# Antibody contacts with a HicA-like protein

A lone phenylalanine supplies the only aromatic side chain at this site on YcfA, a predicted bacterial RNA-binding protein of the HicA-like mRNA interferase family. It lies on a strand, near a loop that runs from acidic residues through leucine and proline to arginines.

Target sequence: MNYREITRKLMALGCDELPRRGGGSHRKWFNPITQRVTSLPDWGSRDLKPGTIRAAMRQLGIEWKAFENLSKKQPMDEAKGTNPPCKSPPE

The binder was an antibody Fv, with heavy (HC) and light (LC) variable domains numbered sequentially along each chain.

Starting design: VH: EVQLQESGPSLVKPSQTLSLTCSVTGVSITSGYWNWIRKFPGNKFEYMGYIDLDGDTFYNPSLKSRISFTRDTSKNQFYLKLNSVTTEDTATYYCAIANHRIWGAGTTVTVSS VL: DVVMTQSPVSLPVSLGDQASISCRSSQSLLYDNGETYLHWFLQKPGQSPKLLIYKVSNLFSGVPDRFSGSGSGTDFTFKISRVEAEDLGVYFCFQTLSGPWTFGGGTKLEIK

The predicted pose of the binder on its target:
């Protein structure tokens, strides 16, 4: 799963990108429900390692099943309001 | 819920260092993105910078030679130090999380002889 | 730095009137992800800033739908369809796209 595919799911969960200040391949993502942030490498079309993706979901407070169970066909052409909310981890 | 509270001196003398603390509850500071903003008399806001979840910092270039941010993860606090203050640093200082969605109440600092 | 120019400085209104506030940025606030990072908040005396609208037109949670935002590029507008007494205070636009984040000078909404 590459950066674009991951971030489409994050947006569907209601997360926001925070604009980066400097160079580099990492972008900051924010979950408004948990108030948590993660860094994701933007390697373009290259897949991120599954462990990197899982760590980012944990950092954002998103349950892995919620992220994994999102439809691969994105509702990007919908008006807002059908996206599932970002979820806190059980802790 | 997430809450932020600023603390520190209300009066600092010129040429001294201003030190402020932001205390965070409801989320770990190792999972957040932490900002300092100040408001001058006359409703003028200035963004001071951030410390992120990795401990990396960004400083407003106007302050870069005078400012530093640190954090203490065991106390769940992050800190502002501003060196060589002048009366022009008199302001209300706020900490805020992420995209400025949640702010602390602010602490007023006066720089005066 | 991005310069944010806000007008008017003071906006006297009667209760129930529409209010409109303009904000202009010295450069485009559009990011490479297609989002525009212009936001609005309200501050009342002695209180923390309260976010109202993020990314031009999205209402923050708990904000009444009489508030709205619009615009693109460098020109943005904030509106209140029917002003209520609880809406009084100073309104600010700000950008989180580029360099140090920068803020408009504020618009004081007051009853005439």
């Amino acid at each position: 799963m590459n950066y674009r595919e991951i971030t489409r799911k994050l947006m569907a969960l209601g997360c926001d990108e925070l604009p980066r200040r400097g160079g580099g391949s990492h972008r900051k993502w924010f979950n408004p429900i948990t108030q948590r942030v993660t860094s994701l490498p933007d390697w373009g079309s290259r897949d991120l390692k599954p462990g990197t993706i899982r760590a980012a979901m944990r950092q954002l407070g998103i349950e892995w099943k919620a992220f994994e169970n999102l439809s691969k066909k994105q509702p990007m052409d919908e008006a807002k309001g059908t996206n599932p909310p970002c979820k806190s981890p059980p802790e | 819920e997430v809450q932020l509270q600023e603390s520190g001196p209300s009066l600092v003398k010129p040429s001294q260092t201003l030190s402020l603390t932001c205390s965070v509850t409801g989320v770990s500071i190792t999972s957040g993105y932490w900002n300092w903003i100040r408001k001058f008399p006359g409703n003028k806001f200035e963004y001071m910078g951030y410390i992120d979840l990795d401990g990396d910092t960004f400083y407003n270039p106007s302050l870069k030679s005078r400012i530093s941010f640190t954090r203490d993860t065991s106390k769940n606090q992050f800190y502002l130090k501003l060196n060589s203050v002048t009366t022009e640093d008199t302001a209300t200082y706020y900490c805020a999380i992420a995209n400025h969605r949640i702010w602390g109440a602010g602490t007023t600092v006066t720089v005066s002889s | 730095d991005v310069v944010m120019t806000q007008s008017p400085v003071s906006l006297p209104v009667s209760l129930g009137d529409q209010a409109s506030i303009s904000c202009r940025s010295s450069q485009s606030l559009l990011y490479d992800n297609g989002e525009t990072y212009l936001h609005w908040f309200l501050q009342k005396p002695g209180q923390s800033p309260k976010l109202l609208i993020y990314k031009v037109s999205n209402l923050f949670s708990g904000v009444p739908d009489r508030f709205s935002g619009s615009g693109s590029g460098t020109d943005f507008t904030f509106k209140i369809s029917r002003v209520e007494a609880e809406d009084l205070g100073v309104y600010f636009c700000f950008q989180t796209l580029s360099g140090p984040w920068t803020f408009g000078g504020g618009t004081k909404l007051e009853i005439k």

All structures and outcomes were computed, and none was confirmed by experiment. Initially, the HC lay mainly against the strands bearing target Lys28, Phe30 and Gln35 to Thr38, while the LC covered the loop from target Asp16 to Arg21. Each design was built on the running best, beginning with this Fv.

## 1. HC R101N and LC W101Y

Under HC R101N with LC W101Y, interaction with the target was predicted to be strongly disfavoured. HC Arg101, in CDR-H3, had formed a salt bridge with target Asp16 and packed against Phe30 and Pro32, whereas LC Trp101, in CDR-L3, only grazed target Arg21. Asparagine offers less surface for packing than arginine, but the variant had no reliable pose, and neither mutation could be blamed alone.

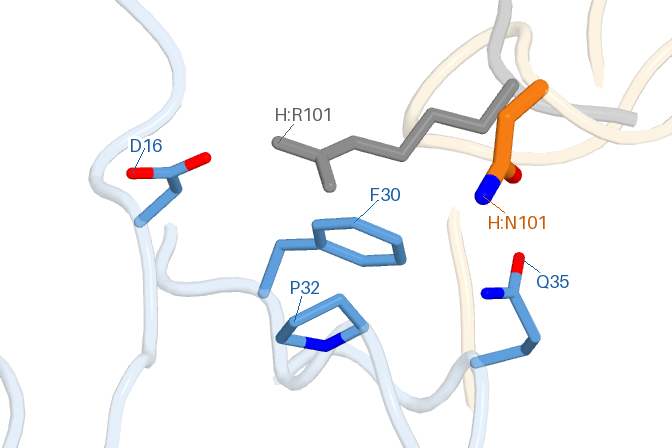
HC R101N laid onto the earlier pose near target Asp16, Phe30 and Pro32, with the old side chain gray, the new one orange and target residues blue. Here and below, any dashes link polar atoms that lie close in one sampled model; some don't hold up in repeat predictions, and the text doesn't count them.

## 2. HC D54L and LC K55R

Against the running best, HC D54L with LC K55R was predicted to give a much poorer binder. HC Asp54, in CDR-H2, had made marginal contact with target Ser39, and LC Lys55, in CDR-L2, had paired with target Asp16. Arginine preserves that positive charge in a different shape, while leucine removes a negative charge near basic target residues. With no dependable pose, either explanation remained possible.

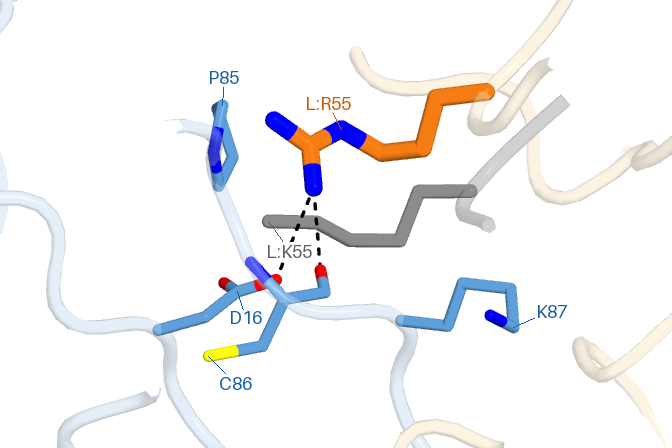
LC K55R with target Asp16 and Pro85 to Lys87.

## 3. LC D32G

Relative to the running best, LC D32G was predicted to bind far worse. LC Asp32, in CDR-L1, had bridged to target Arg27 while sitting close to the like charge of target Glu17. The glycine variant could not be placed with confidence. The salt bridge probably outweighed the repulsion, although glycine may also have loosened the loop.

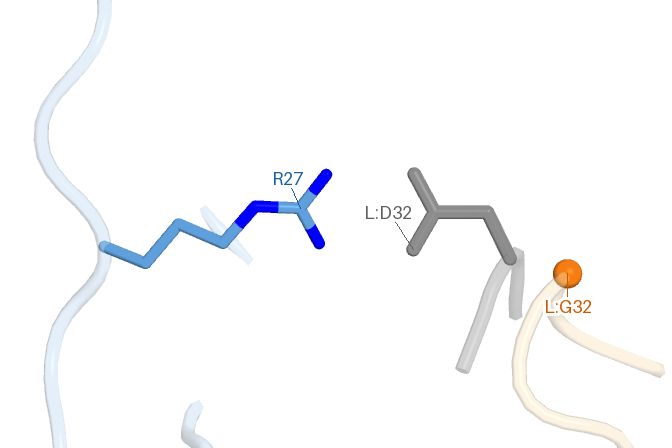
LC D32G laid onto the earlier pose beside target Arg27.

## 4. HC S31R

The HC S31R variant was expected to bind less tightly than the running best. HC Ser31, in CDR-H1, had rested against target Arg36 and shared a backbone-to-backbone hydrogen bond with Val37. No trustworthy pose emerged, but a long cation beside target Arg36 could plausibly have hindered the close approach that this bond requires.

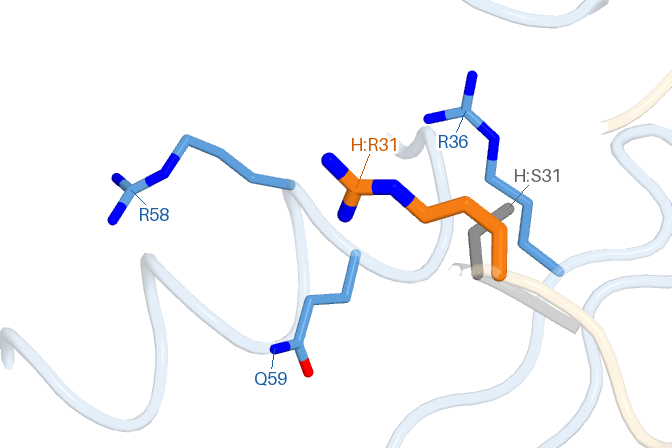
HC S31R with target Arg36, Arg58 and Gln59.

## 5. HC N99S and LC Y31F

For HC N99S with LC Y31F, the computation indicated much weaker binding. HC Asn99, in CDR-H3, had lain against target Leu18. LC Tyr31, in CDR-L1, had packed against target Glu17 and Pro19 and hydrogen-bonded to the backbone of Arg20. Serine shortens the first side chain and phenylalanine removes the hydroxyl of the second, but the pose was uncertain and their effects were inseparable.

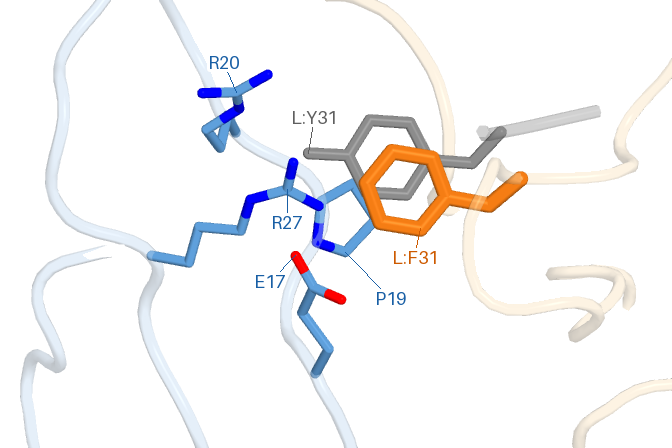
LC Y31F with target Glu17, Pro19, Arg20 and Arg27.

## 6. LC N33R

Under LC N33R, the modelled interaction was heavily disfavoured. LC Asn33, in CDR-L1, had hydrogen-bonded to target Glu17. Although arginine complements glutamate in charge, the variant found no convincing pose. The position may have needed a short polar group, with arginine too long to reproduce the geometry.

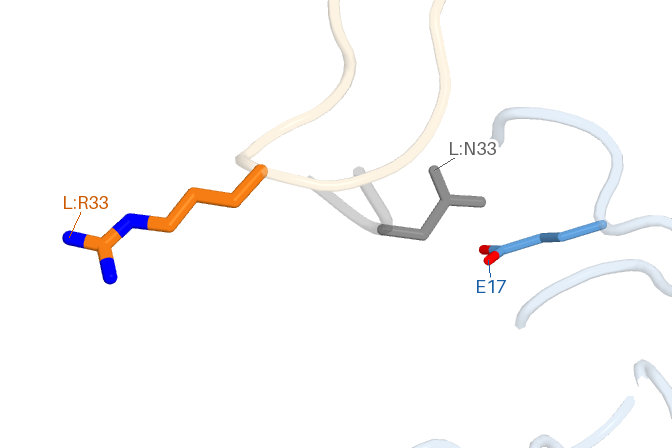
LC N33R laid onto the earlier pose beside target Glu17.

## 7. HC N99H and HC R101H

Against the running best, HC N99H with HC R101H was predicted to give a better binder. In CDR-H3, HC His99 kept the contact with target Leu18, and HC His101 kept that with Phe30 while giving up Pro32 and the salt bridge to Asp16. LC Lys55 now also packed against target Asp16.

Flat imidazole rings may have suited the hydrophobic leucine and phenylalanine, though neither mutation was tested alone. The HC Arg101 salt bridge was evidently dispensable here, so its loss was an incomplete explanation for design 1. Both histidines were carried forward.

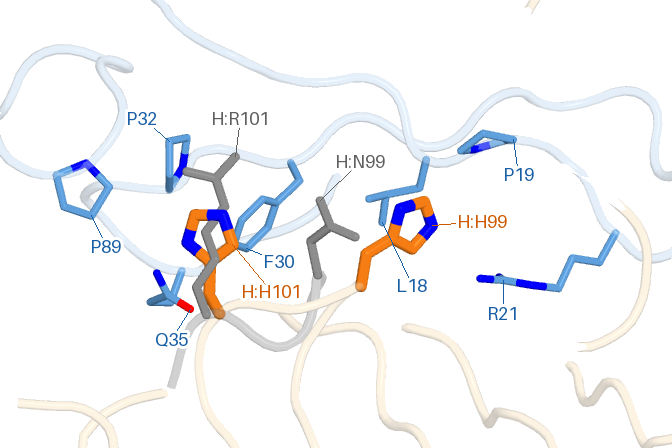
HC N99H and HC R101H with target Leu18, Phe30 and Pro32.

## 8. LC E35N

Relative to the running best, LC E35N was predicted to bind about the same. LC Glu35, in CDR-L1, had no persistent target contact, and asparagine merely brushed target Met11 and Asp16. The position appeared too peripheral for its charge to matter much, and glutamate was retained.

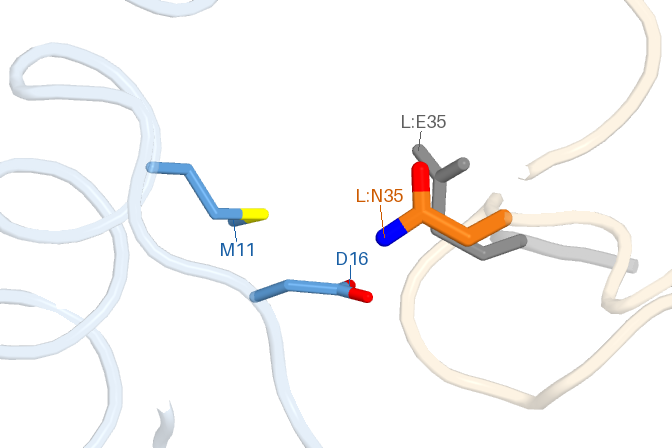
LC E35N with target Met11 and Asp16.

## 9. LC Y31H

The LC Y31H variant was expected to bind far less tightly than the running best. In that design, LC Tyr31 hydrogen-bonded to target Glu17 and packed against both Glu17 and Pro19. Histidine, which yielded no reliable pose, has a smaller ring and a shorter polar reach. Together with design 5, this suggested that the position needed both the ring and the hydroxyl of tyrosine.

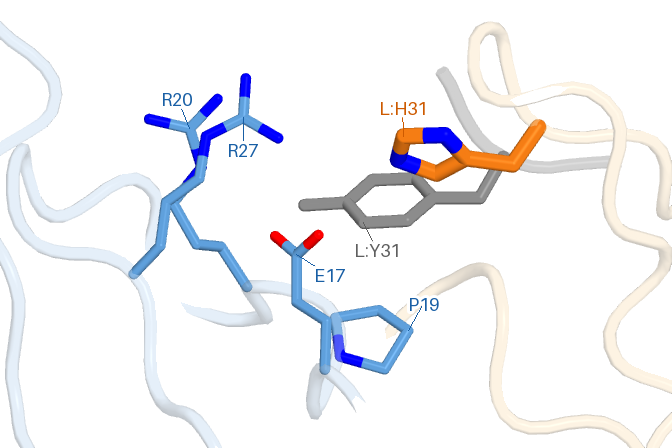
LC Y31H laid onto the earlier pose near target Glu17, Pro19 and Arg20.

## 10. LC G99E

For LC G99E, the computation indicated tighter binding. LC Gly99, in CDR-L3, had hydrogen-bonded to target Arg21 through its backbone, whereas glutamate packed against that arginine and formed a salt bridge with it. HC Tyr50 and LC Trp101 lost their packing against target Arg21, as did LC Lys55 against Asp16. Placing an acid beside the basic end of the loop apparently outweighed these losses, and the mutation joined the running best.

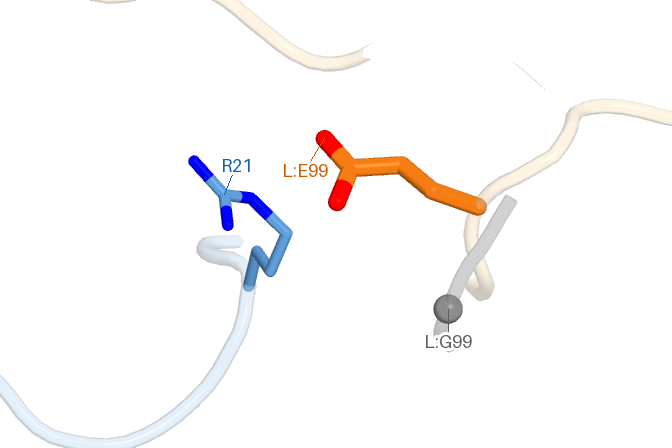
LC G99E beside target Arg21.

## 11. HC S31L and HC I97R

Under HC S31L with HC I97R, interaction was predicted to be markedly disfavoured. HC Ser31 had lain against target Arg36 and Val37, and HC Ile97, in CDR-H3, against target Gln35. Both replacements were larger and may have crowded the strand, although no credible pose was available to show this. As in design 4, a bulkier residue at HC position 31 accompanied a decline, but here arginine at HC position 97 could equally have been responsible.

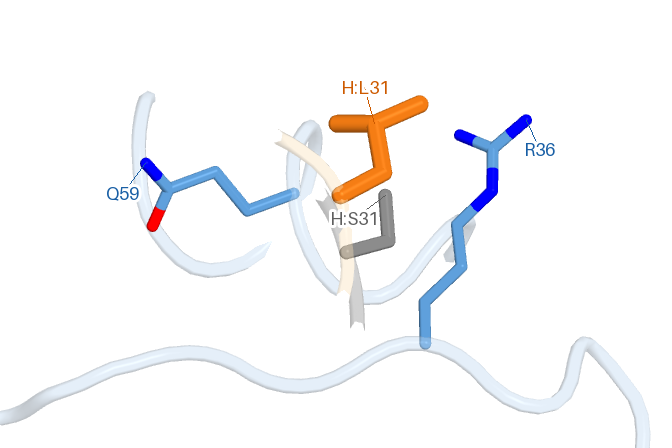
HC S31L with target Arg36 and Gln59.

## 12. HC V27H and HC F58E

Against the running best, HC V27H with HC F58E was predicted to give a poorer binder. HC Val27, in CDR-H1, had only skimmed target Gln35 and Arg36, whereas histidine packed against Gln35 and hydrogen-bonded to its backbone. In CDR-H2, HC Glu58 packed against target Arg21, which phenylalanine had scarcely reached, but formed no salt bridge. HC Leu53 meanwhile lost contact with target Lys28. That loss may have contributed, but the contacts did not clearly explain the decline.

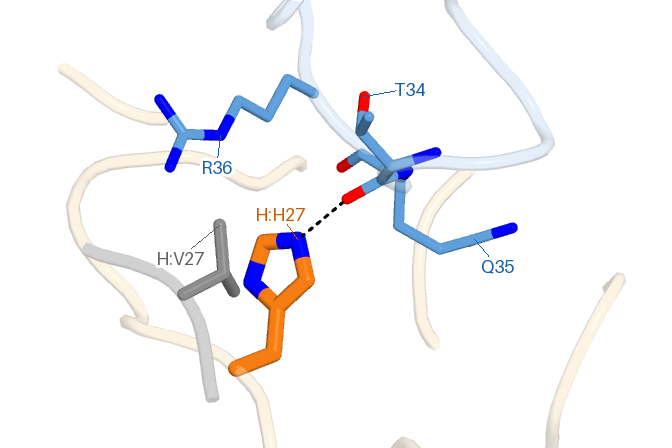
HC V27H with target Thr34, Gln35 and Arg36.

## 13. LC Y37F and LC L97W

Relative to the running best, LC Y37F with LC L97W was predicted to bind much worse. LC Tyr37, in CDR-L1, had hydrogen-bonded to the backbone of target Glu17 and packed against Glu17 and Pro19; phenylalanine kept only the proline contact. In CDR-L3, LC Leu97 had also packed against target Pro19, which tryptophan hardly met. The pose shifted, and HC Asp52 lost its packing against target Lys28. The missing hydroxyl, the oversized ring or both may have unseated the target loop.

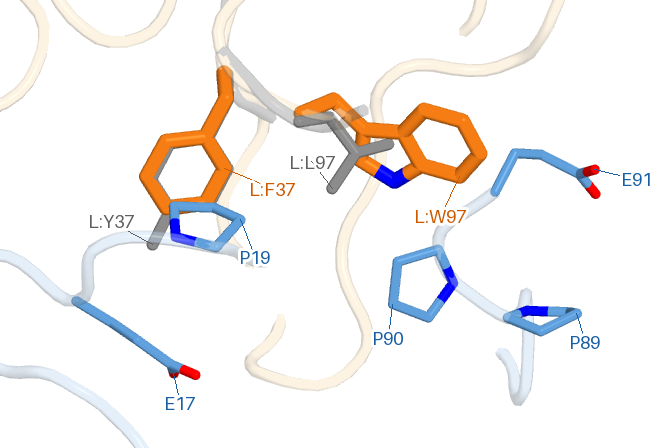
LC Y37F and LC L97W near target Glu17 and Pro19, with the old binder laid onto the new pose.

## 14. HC A98E

The HC A98E variant was expected to bind far less tightly than the running best. HC Ala98, in CDR-H3, had sat against target Phe30, whereas glutamate lay against Leu18 in an altered pose. HC Val2 lost its packing against target Gln35, and HC Asp52 and Leu53 lost theirs against Lys28. A long, charged side chain probably could not be accommodated in this hydrophobic space and displaced the HC.

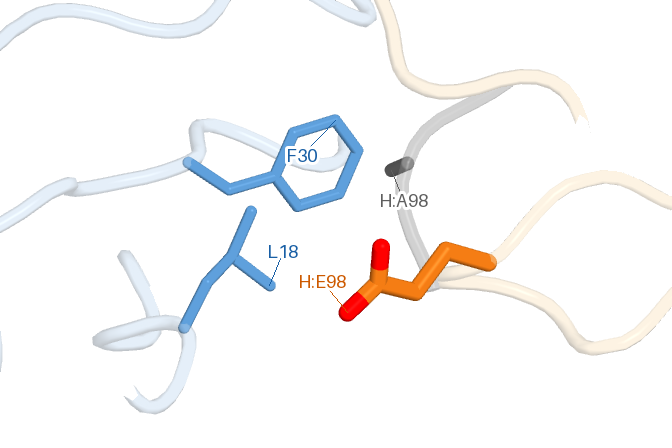
HC A98E with target Leu18 and Phe30.

## 15. HC V27R and HC F58L

For HC V27R with HC F58L, the computation indicated much weaker binding. Both original residues made only glancing contacts, HC Val27 with target Gln35 and Arg36, and HC Phe58 with target Arg21. The variant had no dependable pose. Repulsion between the new arginine and target Arg36 was plausible, but HC position 58 had also changed, as it had in design 12.

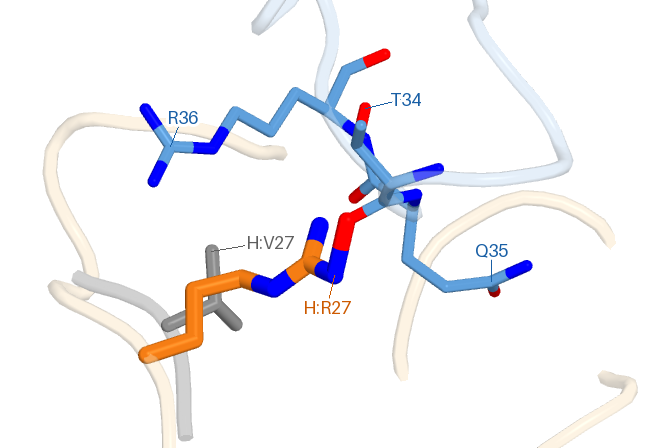
HC V27R with target Thr34, Gln35 and Arg36.

## 16. HC V27L and HC L53D

Under HC V27L with HC L53D, interaction was predicted to be favoured. HC Leu27 packed against target Gln35, which valine had barely reached. In CDR-H2, HC Leu53 had packed against target Lys28, Val37 and Thr38; aspartate kept the Val37 contact and formed a salt bridge with Lys28. New salt bridges also joined HC Asp54 to target Lys28 and HC Asp52 to target Arg20, while LC Glu99 hydrogen-bonded to the backbone of target Arg21.

The run of aspartates probably complemented this basic patch, although the longer aliphatic residue at HC position 27 may have shared in the gain. Both mutations were kept.

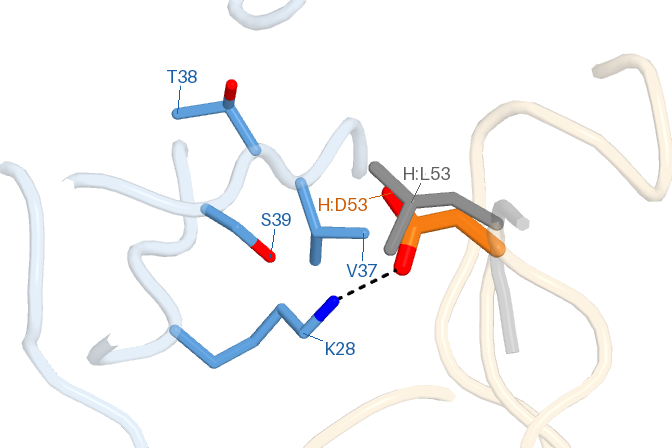
HC L53D with target Lys28, Val37, Thr38 and Ser39.

## What the target favours

Design 16 was the best overall, carrying HC V27L, L53D, N99H and R101H together with LC G99E. It was predicted to bind far better than the starting Fv, with moderate confidence in the modelled interface.

Final design: VH: EVQLQESGPSLVKPSQTLSLTCSVTGLSITSGYWNWIRKFPGNKFEYMGYIDDDGDTFYNPSLKSRISFTRDTSKNQFYLKLNSVTTEDTATYYCAIAHHHIWGAGTTVTVSS VL: DVVMTQSPVSLPVSLGDQASISCRSSQSLLYDNGETYLHWFLQKPGQSPKLLIYKVSNLFSGVPDRFSGSGSGTDFTFKISRVEAEDLGVYFCFQTLSEPWTFGGGTKLEIK

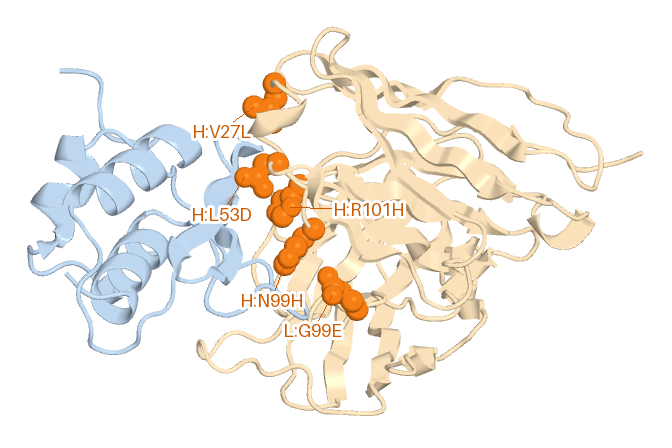
The final complex, with the target pale blue, the binder pale orange and side chains that differ from the start shown as orange spheres.

The predictions favoured acidic side chains opposite the target's basic residues: HC Asp52, Asp53 and Asp54 around Lys28, LC Asp32 at Arg27, and LC Glu99 beside Arg20 and Arg21. In the final model, that glutamate contributed packing and a hydrogen bond, its earlier salt bridge no longer being evident. Target Glu17 and Pro19 were best served by LC Tyr31, Asn33, Tyr37 and Leu97, which combined well-placed hydrogen bonds with close packing, while LC Lys55 balanced target Asp16.

At target Leu18 and Phe30, the predictions favoured a small HC Ala98 and the pair of histidines at HC positions 99 and 101. Aliphatic HC Val2, Leu27, Ile97 and Ile102 surrounded target Gln35, and the compact HC Ser31 lay with its backbone against Val37.

The clearest changes to avoid, each tested alone, were glutamate at HC position 98, arginine at HC position 31 or LC position 33, histidine at LC position 31 and glycine at LC position 32. Removing the hydroxyl of either CDR-L1 tyrosine was also suspect, though examined only in paired mutations. Complementary charge thus appeared to help only where the side chain also fitted the available space.